# Designing a minibinder against dTDP-4-dehydrorhamnose 3,5-epimerase

The starting design is a 94-residue helical minibinder that lays its third and fourth helices across a short strand and the flanking loops of its target, dTDP-4-dehydrorhamnose 3,5-epimerase from Flavobacteriales. All structures and binding outcomes here are computed, not measured.

Target: MELPGIIEGGKHSDDRGNLFFNRNFDASEIKRIYFIENKDIHFVRGWTGHKIEQRWFTASHGSFIIKLVTLEDFEKSKKEPQIFEFELNSKKLDIIHIPKGYATAIQSKETDSKLLVMADYRLGEINDDYRYPLDYFENL

Starting design: NEDEELSPEFEEVLEMLRPLISESMVEQARARHARVQRDPKAYRRELVELINEALQEARERGVIDSEQRSELGDQIMDIVYRVMKAAEARKRAQ

This is the structural model for those sequences.
């Protein structure tokens, strides 16, 4: 089972402005992109999971808290699932990789935060959408 | 013998699902709701699994597309959350 992680990016500034870049990210797999804006900093979007599709998240504006739990832990109704938690900001082009078999919960940390989502399947190509209520685990 | 009365939250779920799923799945949803009201923790998984299965079937049959699946999924899971909270609150008050 692959673990989620941060693909660290960078920022270069000069008299032309800023260049946000990520030398460690291979975009050749990406077949779909979209943006998410939550209605406010209290809203949590989730749990949304995929068994086949991978996703990559980056903040174009603001910042987020992203939690991940395996779909296996949901299916087994584990009392104490392993939770991966990341803070993601827009100061440099960091990308969170979400392997197949994970569900995500997304919360904005500040107003006007915008999350770019990249995925490796086209819209409608596969039937791979799994949802769980936010309170599925007592500790979350 | 199922209870004929549905919680308001569950009526919302059924109203959203009814045009998308078979009568057999409607009856399964009613039975799952009754079990959740009696023992929320023991039957939470089954209700969530039924909803995921129903929406996947509707998607496979072409009744909804992938974007509609995603939107309905979000809406219905928010209602399921309210169903579970109401059931747990009633259980706790007993």
């Amino acid at each position: 089972m692959e673990l989620p992680g941060i693909i660290e990016g960078g920022k270069h500034s000069d008299d032309r402005g800023n260049l946000f870049f990520n030398r460690n990210f291979d975009a050749s797999e990406i077949k779909r992109i979209y943006f998410i804006e939550n209605k406010d900093i209290h809203f949590v979007r989730g749990w949304t999971g995929h068994k086949i599709e991978q996703r990559w998240f980056t903040a174009s504006h603001g910042s987020f808290i992203i939690k991940l739990v395996t779909l296996e832990d949901f299916e087994k109704s584990k009392k104490e699932p392993q939770i991966f938690e990341f803070e993601l900001n827009s100061k440099k082009l960091d990308i969170i990789h979400i392997p197949k078999g994970y569900a995500t919960a997304i919360q904005s940390k500040e107003t006007d935060s915008k999350l770019l989502v990249m995925a490796d399947y086209r819209l409608g190509e596969i039937n791979d959408d799994y949802r769980y209520p936010l309170d599925y685990f007592e500790n979350l | 013998n199922e209870d004929e009365e549905l919680s308001p939250e569950f009526e919302e779920v059924l109203e959203m699902l009814r045009p998308l799923i078979s009568e057999s799945m409607v009856e399964q949803a009613r039975a799952r709701h009754a079990r959740v009201q009696r023992d929320p923790k023991a039957y939470r998984r089954e209700l969530v699994e039924l909803i995921n299965e129903a929406l996947q079937e509707a998607r496979e049959r072409g009744v909804i597309d992938s974007e509609q699946r995603s939107e309905l999924g979000d809406q219905i899971m928010d209602i399921v959350y309210r169903v579970m909270k109401a059931a747990e609150a009633r259980k706790r008050a007993q």

The target's strand runs from Tyr130 to Tyr132. The binder meets it and the adjoining Pro133 with nonpolar side chains and hydrogen bonds, and forms salt bridges to the target's Arg131, Asp135 and Glu138. Each candidate changes the binder in the best design so far and is compared with that design.

## 1. Q56I

Problem: Gln56 in helix 3 packs against the target's Tyr130, and its backbone hydrogen-bonds to Asn127. What does isoleucine do here?

Solution: Predicted binding is about the same, so Gln56 stays. The candidate's placement is too uncertain to assign contacts.

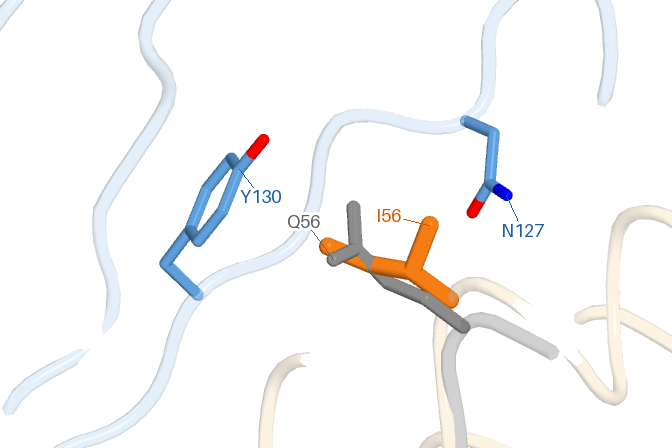
Q56I near target Asn127 and Tyr130, with the old side chain gray, the new one orange and target residues blue. In every panel, a dashed line is a polar contact in that particular model; the description keeps to bonds found in a majority of the models.

## 2. V48L

Problem: Val48 in helix 3 rests against the target's Tyr132, Pro133 and Tyr136. How does leucine compare?

Solution: It gives a poorer predicted binder and is dropped. No reliable pose emerges, but the longer side chain may crowd these rings.

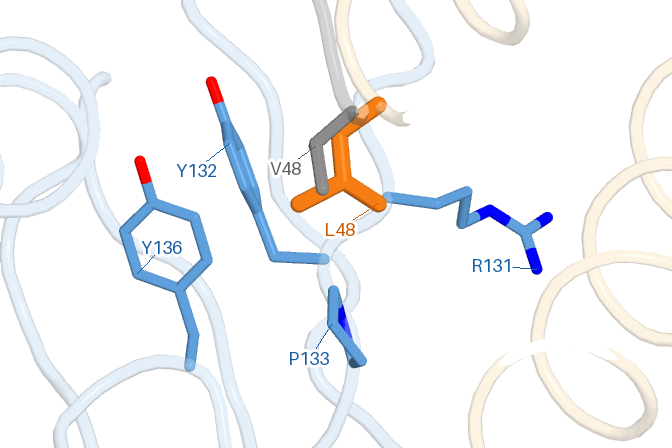
V48L with target Arg131, Tyr132, Pro133 and Tyr136.

## 3. K85Y

Problem: Lys85 in helix 4 forms a salt bridge with the target's Asp135. What follows from tyrosine?

Solution: The candidate is a poorer predicted binder, and Lys85 stays. Its docking is uncertain, though losing a positive charge beside the aspartate is a plausible cost.

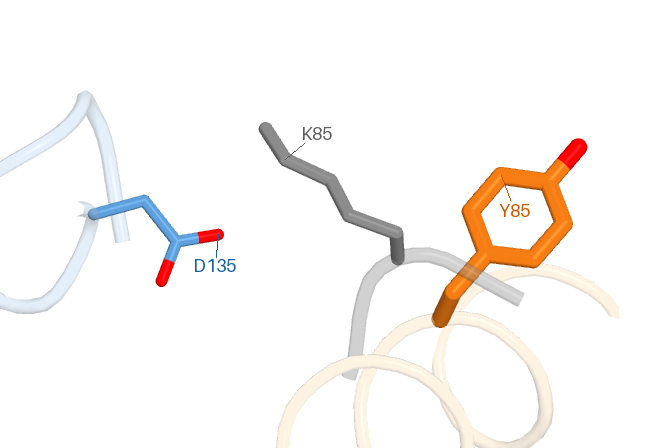
K85Y with target Asp135.

## 4. E88R

Problem: Glu88 in helix 4 has no steady target contact. What does reversing its charge do?

Solution: A better predicted binder results, and E88R is carried forward. Arg88 pairs with the target's Asp135, while the salt bridges from the binder's Lys41 and Lys85 disappear. Positive charge probably suits this acidic loop better than glutamate does.

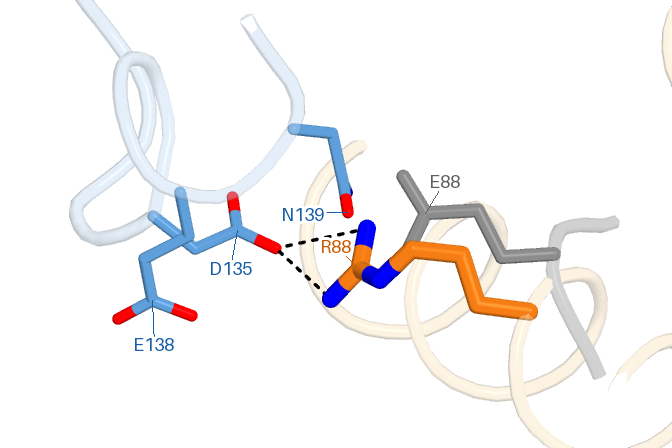
E88R with target Asp135, Glu138 and Asn139.

## 5. M77V

Problem: Met77 in helix 4 lies against the target's Arg131, Tyr132 and Pro133. How does valine fare?

Solution: This is a far poorer predicted binder, with no dependable pose, and it is discarded. Short, branched valine probably cannot span the surface that methionine covers.

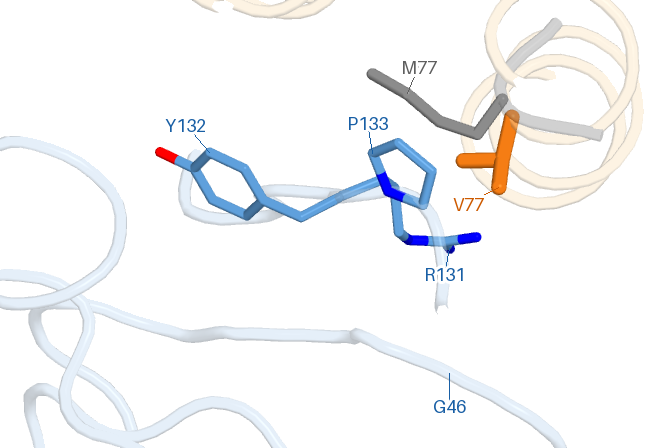
M77V with target Gly46, Arg131, Tyr132 and Pro133.

## 6. M84R

Problem: Met84 in helix 4 makes no lasting contact with the target. What happens with arginine?

Solution: The change yields a better predicted binder and is kept. Arg84 only grazes the target's Asp135 and Asn139, while the binder's Val80 now packs against Pro133. Extra positive charge near the acidic loop may contribute.

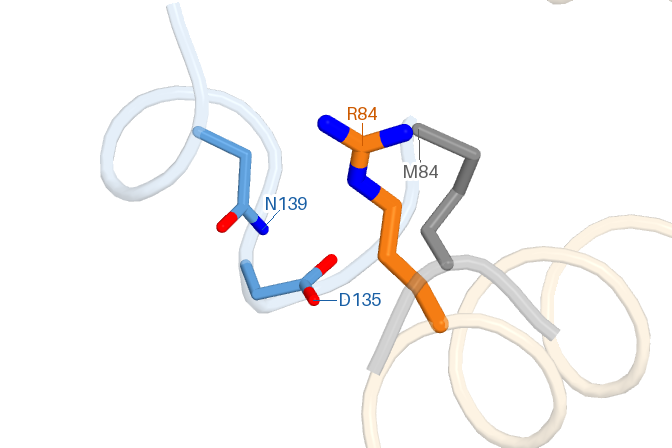
M84R with target Asp135 and Asn139.

## 7. Q56G+S70G

Problem: Gln56 now packs against and hydrogen-bonds to the target's Asn127 and Tyr130. Ser70 in helix 4 hydrogen-bonds to the target's Arg131. What if both become glycine?

Solution: Together they make a better predicted binder, and both are kept. The backbones of Gly56 and Gly70 hydrogen-bond to Asn127 and Arg131, respectively. The binder's Arg69 gains a hydrogen bond to Asn127 and loses a close approach to the like-charged Arg131, against which the binder's Asp74 now packs. The helices may settle more comfortably, but neither change can be credited alone.

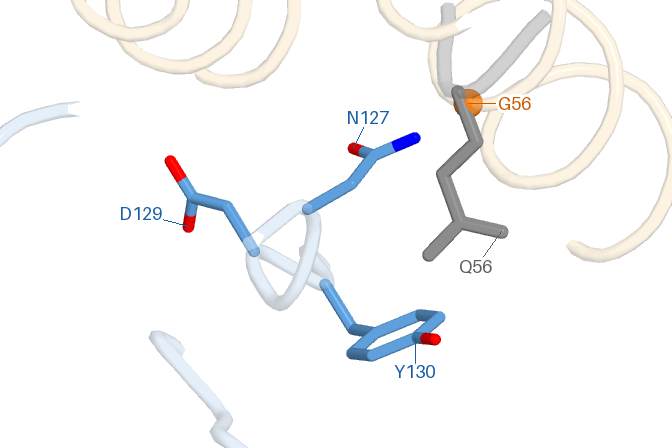
Q56G with target Asn127, Asp129 and Tyr130.

## 8. H33M

Problem: His33 in helix 2 has no steady target contact. Does methionine make a difference?

Solution: The candidate is a better predicted binder and becomes the best design so far. Met33 has no steady contact either, so the interface does not explain the gain.

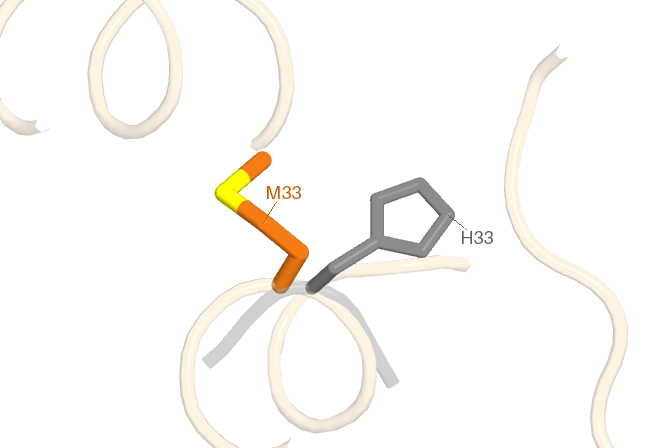
H33M, with no target residue close enough to draw.

## 9. M77K

Problem: Met77 packs against the target's Arg131, Tyr132 and Pro133. How does lysine, also long and flexible, compare?

Solution: Lysine makes a far poorer predicted binder and is rejected. It hydrogen-bonds to the backbone of the target's Gly46 but gives up methionine's packing. The binder's Val80 and Tyr81 lose packing too, although Arg84 gains contacts with the target's Glu138 and Leu140. A charge seems ill suited to this largely nonpolar spot.

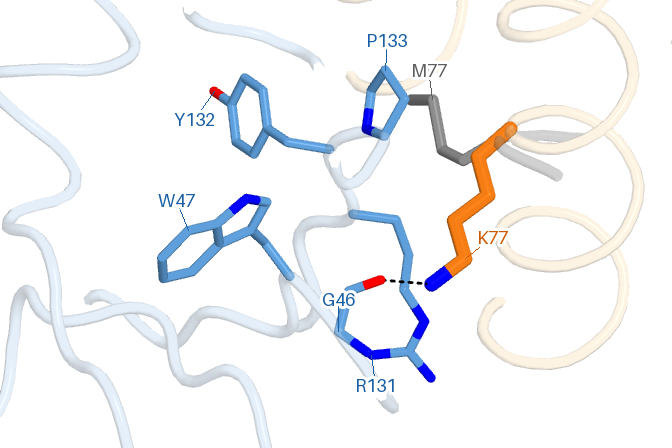
M77K with target Gly46, Trp47, Arg131, Tyr132 and Pro133.

## 10. V48A+R88Y

Problem: Val48 touches the target's Tyr132, Pro133 and Tyr136, and Arg88 now pairs with its Asp135 and Glu138. What do alanine and tyrosine do together?

Solution: The candidate is neither a better nor a poorer predicted binder, and is set aside. Ala48 touches only Tyr132, and Tyr88 has no steady partner. New packing may compensate: the binder's Pro40 and Arg44 meet the target's Leu140, and the binder's Lys41 meets the target's Lys79.

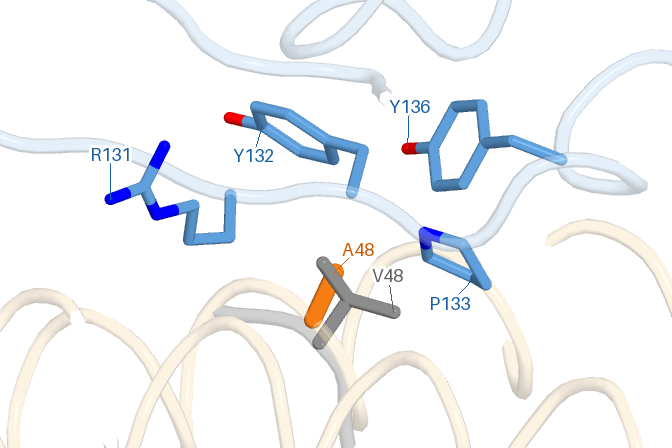
V48A with target Arg131, Tyr132, Pro133 and Tyr136.

## 11. K41S

Problem: Lys41 in helix 3 now leans on the target's Leu140. What does shortening it to serine do?

Solution: Predicted binding holds level, and Lys41 stays. Ser41 only brushes Leu140, suggesting that this contact contributes little.

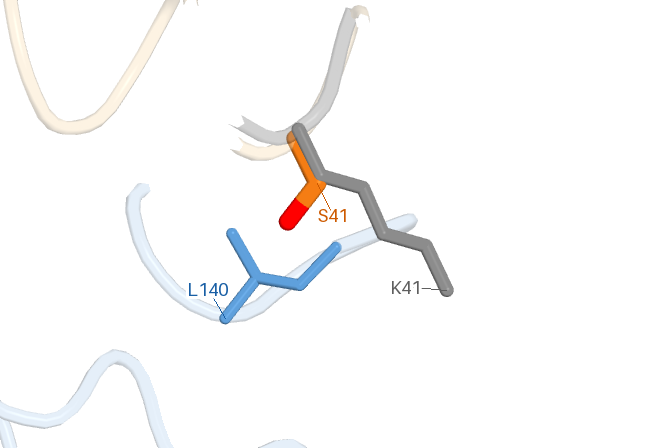
K41S with target Leu140.

## 12. I76L

Problem: Ile76 in helix 4 has no steady target contact. How does its isomer leucine fare?

Solution: An equally good predicted binder results, and the change is not kept. Leu76 also lacks a partner. The target's Arg131 loses its hydrogen bond to the binder's Gly70 and its packing with Asp74, at no evident cost.

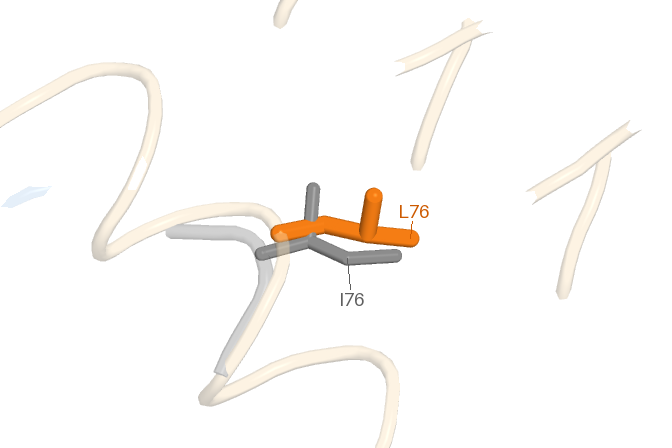
I76L, with no target residue near enough to show.

## 13. K91R

Problem: Lys91, late in helix 4, makes no steady target contact. What about arginine?

Solution: The two are comparable predicted binders, so Lys91 remains. Arg91 keeps the charge and likewise finds no partner.

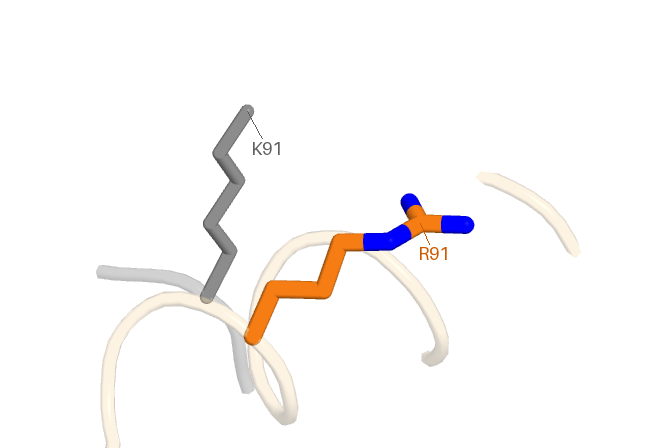
K91R, with no target residue drawn because none is close.

## 14. R44N+G56Y

Problem: In helix 3, Arg44 forms a salt bridge with the target's Asp135, and Gly56 bonds through its backbone to the target's Asn127. What do asparagine and tyrosine bring?

Solution: Predicted binding barely moves, and neither change is kept. Asn44 hydrogen-bonds to the target's Tyr136 backbone and packs against Tyr136 and Asn139. Tyr56 retains the backbone bond and adds packing on Asn127. These gains may be offset by the lost salt bridge, fewer contacts with the target's Arg131, and the binder's Lys41 nearing the target's like-charged Lys79.

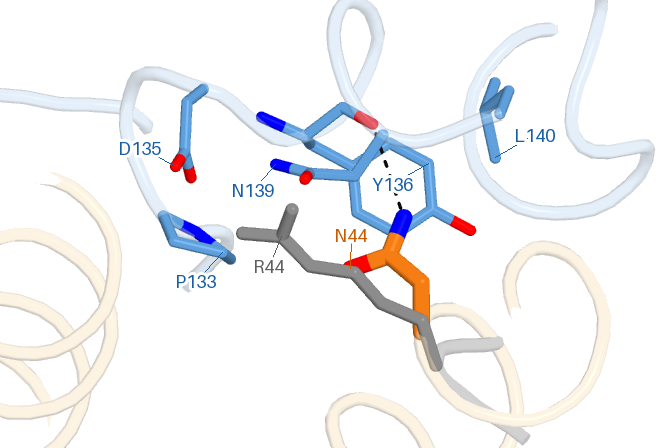
R44N with target Pro133, Asp135, Tyr136, Asn139 and Leu140.

## 15. N52Y+Y81F

Problem: Asn52 in helix 3 packs against the target's Tyr130 and hydrogen-bonds to its Arg131 backbone. Tyr81 in helix 4 rests on the target's Leu134 and Asp135. How do tyrosine and phenylalanine compare?

Solution: The pair gives a far poorer predicted binder, without a trustworthy pose, and is dropped. Replacing a small strand-binding amide with a bulky ring is a plausible cause, but the lost hydroxyl at position 81 could also matter.

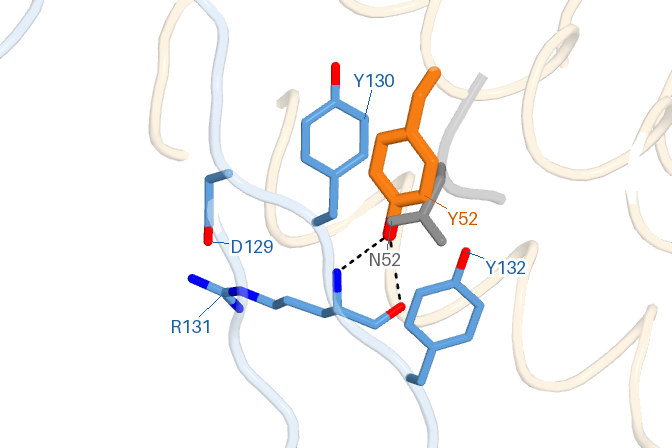
N52Y with target Asp129, Tyr130, Arg131 and Tyr132.

## 16. R45L+M77R

Problem: Arg45 in helix 3 skims the target's Glu75, Ser77 and Tyr136, while Met77 covers its Arg131, Tyr132 and Pro133. What happens with leucine and arginine?

Solution: The result is a far poorer predicted binder, and both changes are discarded. Leu45 packs against Tyr136. Arg77 keeps methionine's partners and adds hydrogen bonds to the target's Gly46, Trp47 and Thr48, but brings positive charge close to Arg131. Repulsion would fit the lysine result, though this pair does not isolate it.

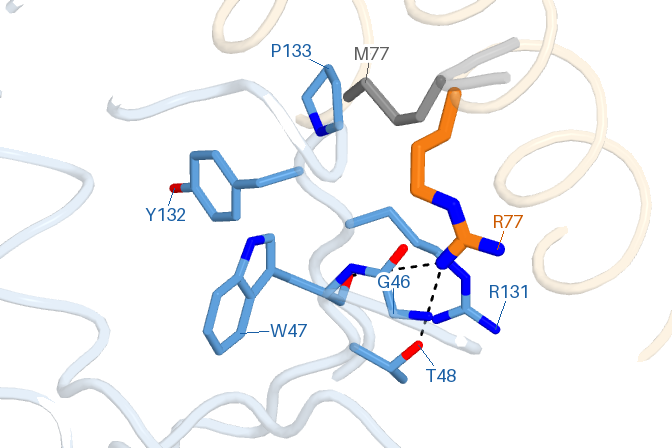
M77R with target Gly46, Trp47, Thr48, Arg131, Tyr132 and Pro133.

## 17. V48W

Problem: Val48 sits against the target's Tyr132, Pro133 and Tyr136. What does tryptophan do there?

Solution: It makes a poorer predicted binder, so Val48 stays. Trp48 adds the target's Arg131 to those partners, and the binder's Arg84 gains packing, but its Asp74, Val80 and Tyr81 all lose some. The large ring may push helix 4 out of place.

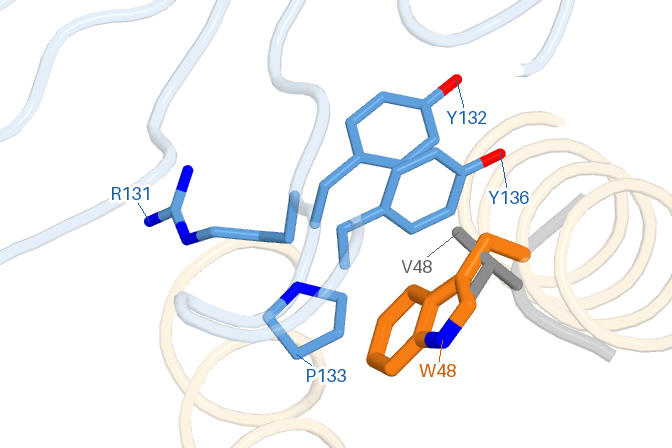
V48W with target Arg131, Tyr132, Pro133 and Tyr136.

## 18. M25R

Problem: Met25 in helix 2 has no steady target contact. What is the effect of arginine?

Solution: The candidate is much the same as a predicted binder and is not adopted. Arg25 also finds no partner, which probably explains the indifference.

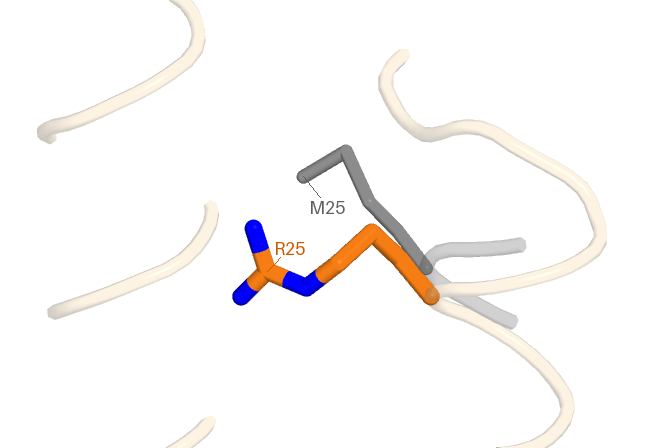
M25R, with no target residue close enough to appear.

## 19. G73D+M77D

Problem: In helix 4, Gly73 lightly touches the target's Arg131, and Met77 packs against that residue, Tyr132 and Pro133. What if both become aspartate?

Solution: A far poorer predicted binder results, and the pair is rejected. Its pose is unresolved. Despite the nearby arginine, losing methionine's packing and confining two acids probably costs too much, though their shares are unknown.

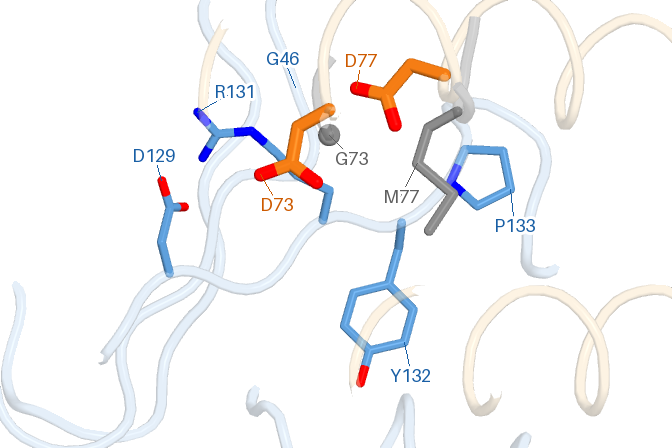
G73D+M77D laid onto the earlier design's pose, with target Gly46, Asp129, Arg131, Tyr132 and Pro133.

## What this target wants from a binder

The best design overall is candidate 8, carrying H33M+Q56G+S70G+M84R+E88R. It is a far better predicted binder than the start, with a confidently modelled interface.

Final design: NEDEELSPEFEEVLEMLRPLISESMVEQARARMARVQRDPKAYRRELVELINEALGEARERGVIDSEQRGELGDQIMDIVYRVRKAARARKRAQ

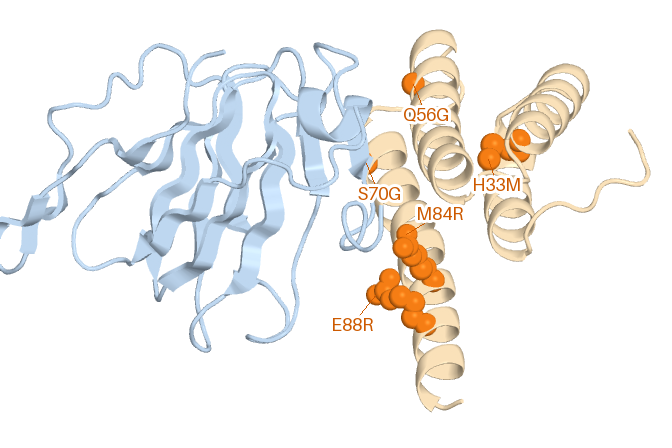
The final complex, with the target pale blue, the binder pale orange and side chains that differ from the start as orange spheres.

The predictions favor a nonpolar center, with the binder's Met77 and Val48 against the target's Tyr132 and Pro133, flanked by the binder's Val80 and Tyr81. Every candidate replacing Met77, whether with valine or a charged residue, is a far poorer predicted binder. Position 48 appears to need a small side chain: leucine and tryptophan cost, while alanine is tolerated alongside R88Y.

Along the target's strand and preceding loop, the predictions favor retaining the binder's Asn52 for backbone hydrogen bonding and Asp74 opposite the target's Arg131. The binder's Arg59, Glu60 and Arg69 add hydrogen bonds to the loop. Glycines at 56 and 70 help as a pair, although position 56 also tolerates larger residues.

Near the target's Asp135 and Glu138, positive charge is favored. In the final model the binder's Arg44 and Arg88 form salt bridges and Arg84 hydrogen-bonds to the backbone, though the two salt-bridging arginines each prove replaceable in a paired change. Met33 helps for reasons the contacts do not reveal.

The predictions weigh most clearly against bulk at 48 and charge at 77, even when the new side chain adds contacts.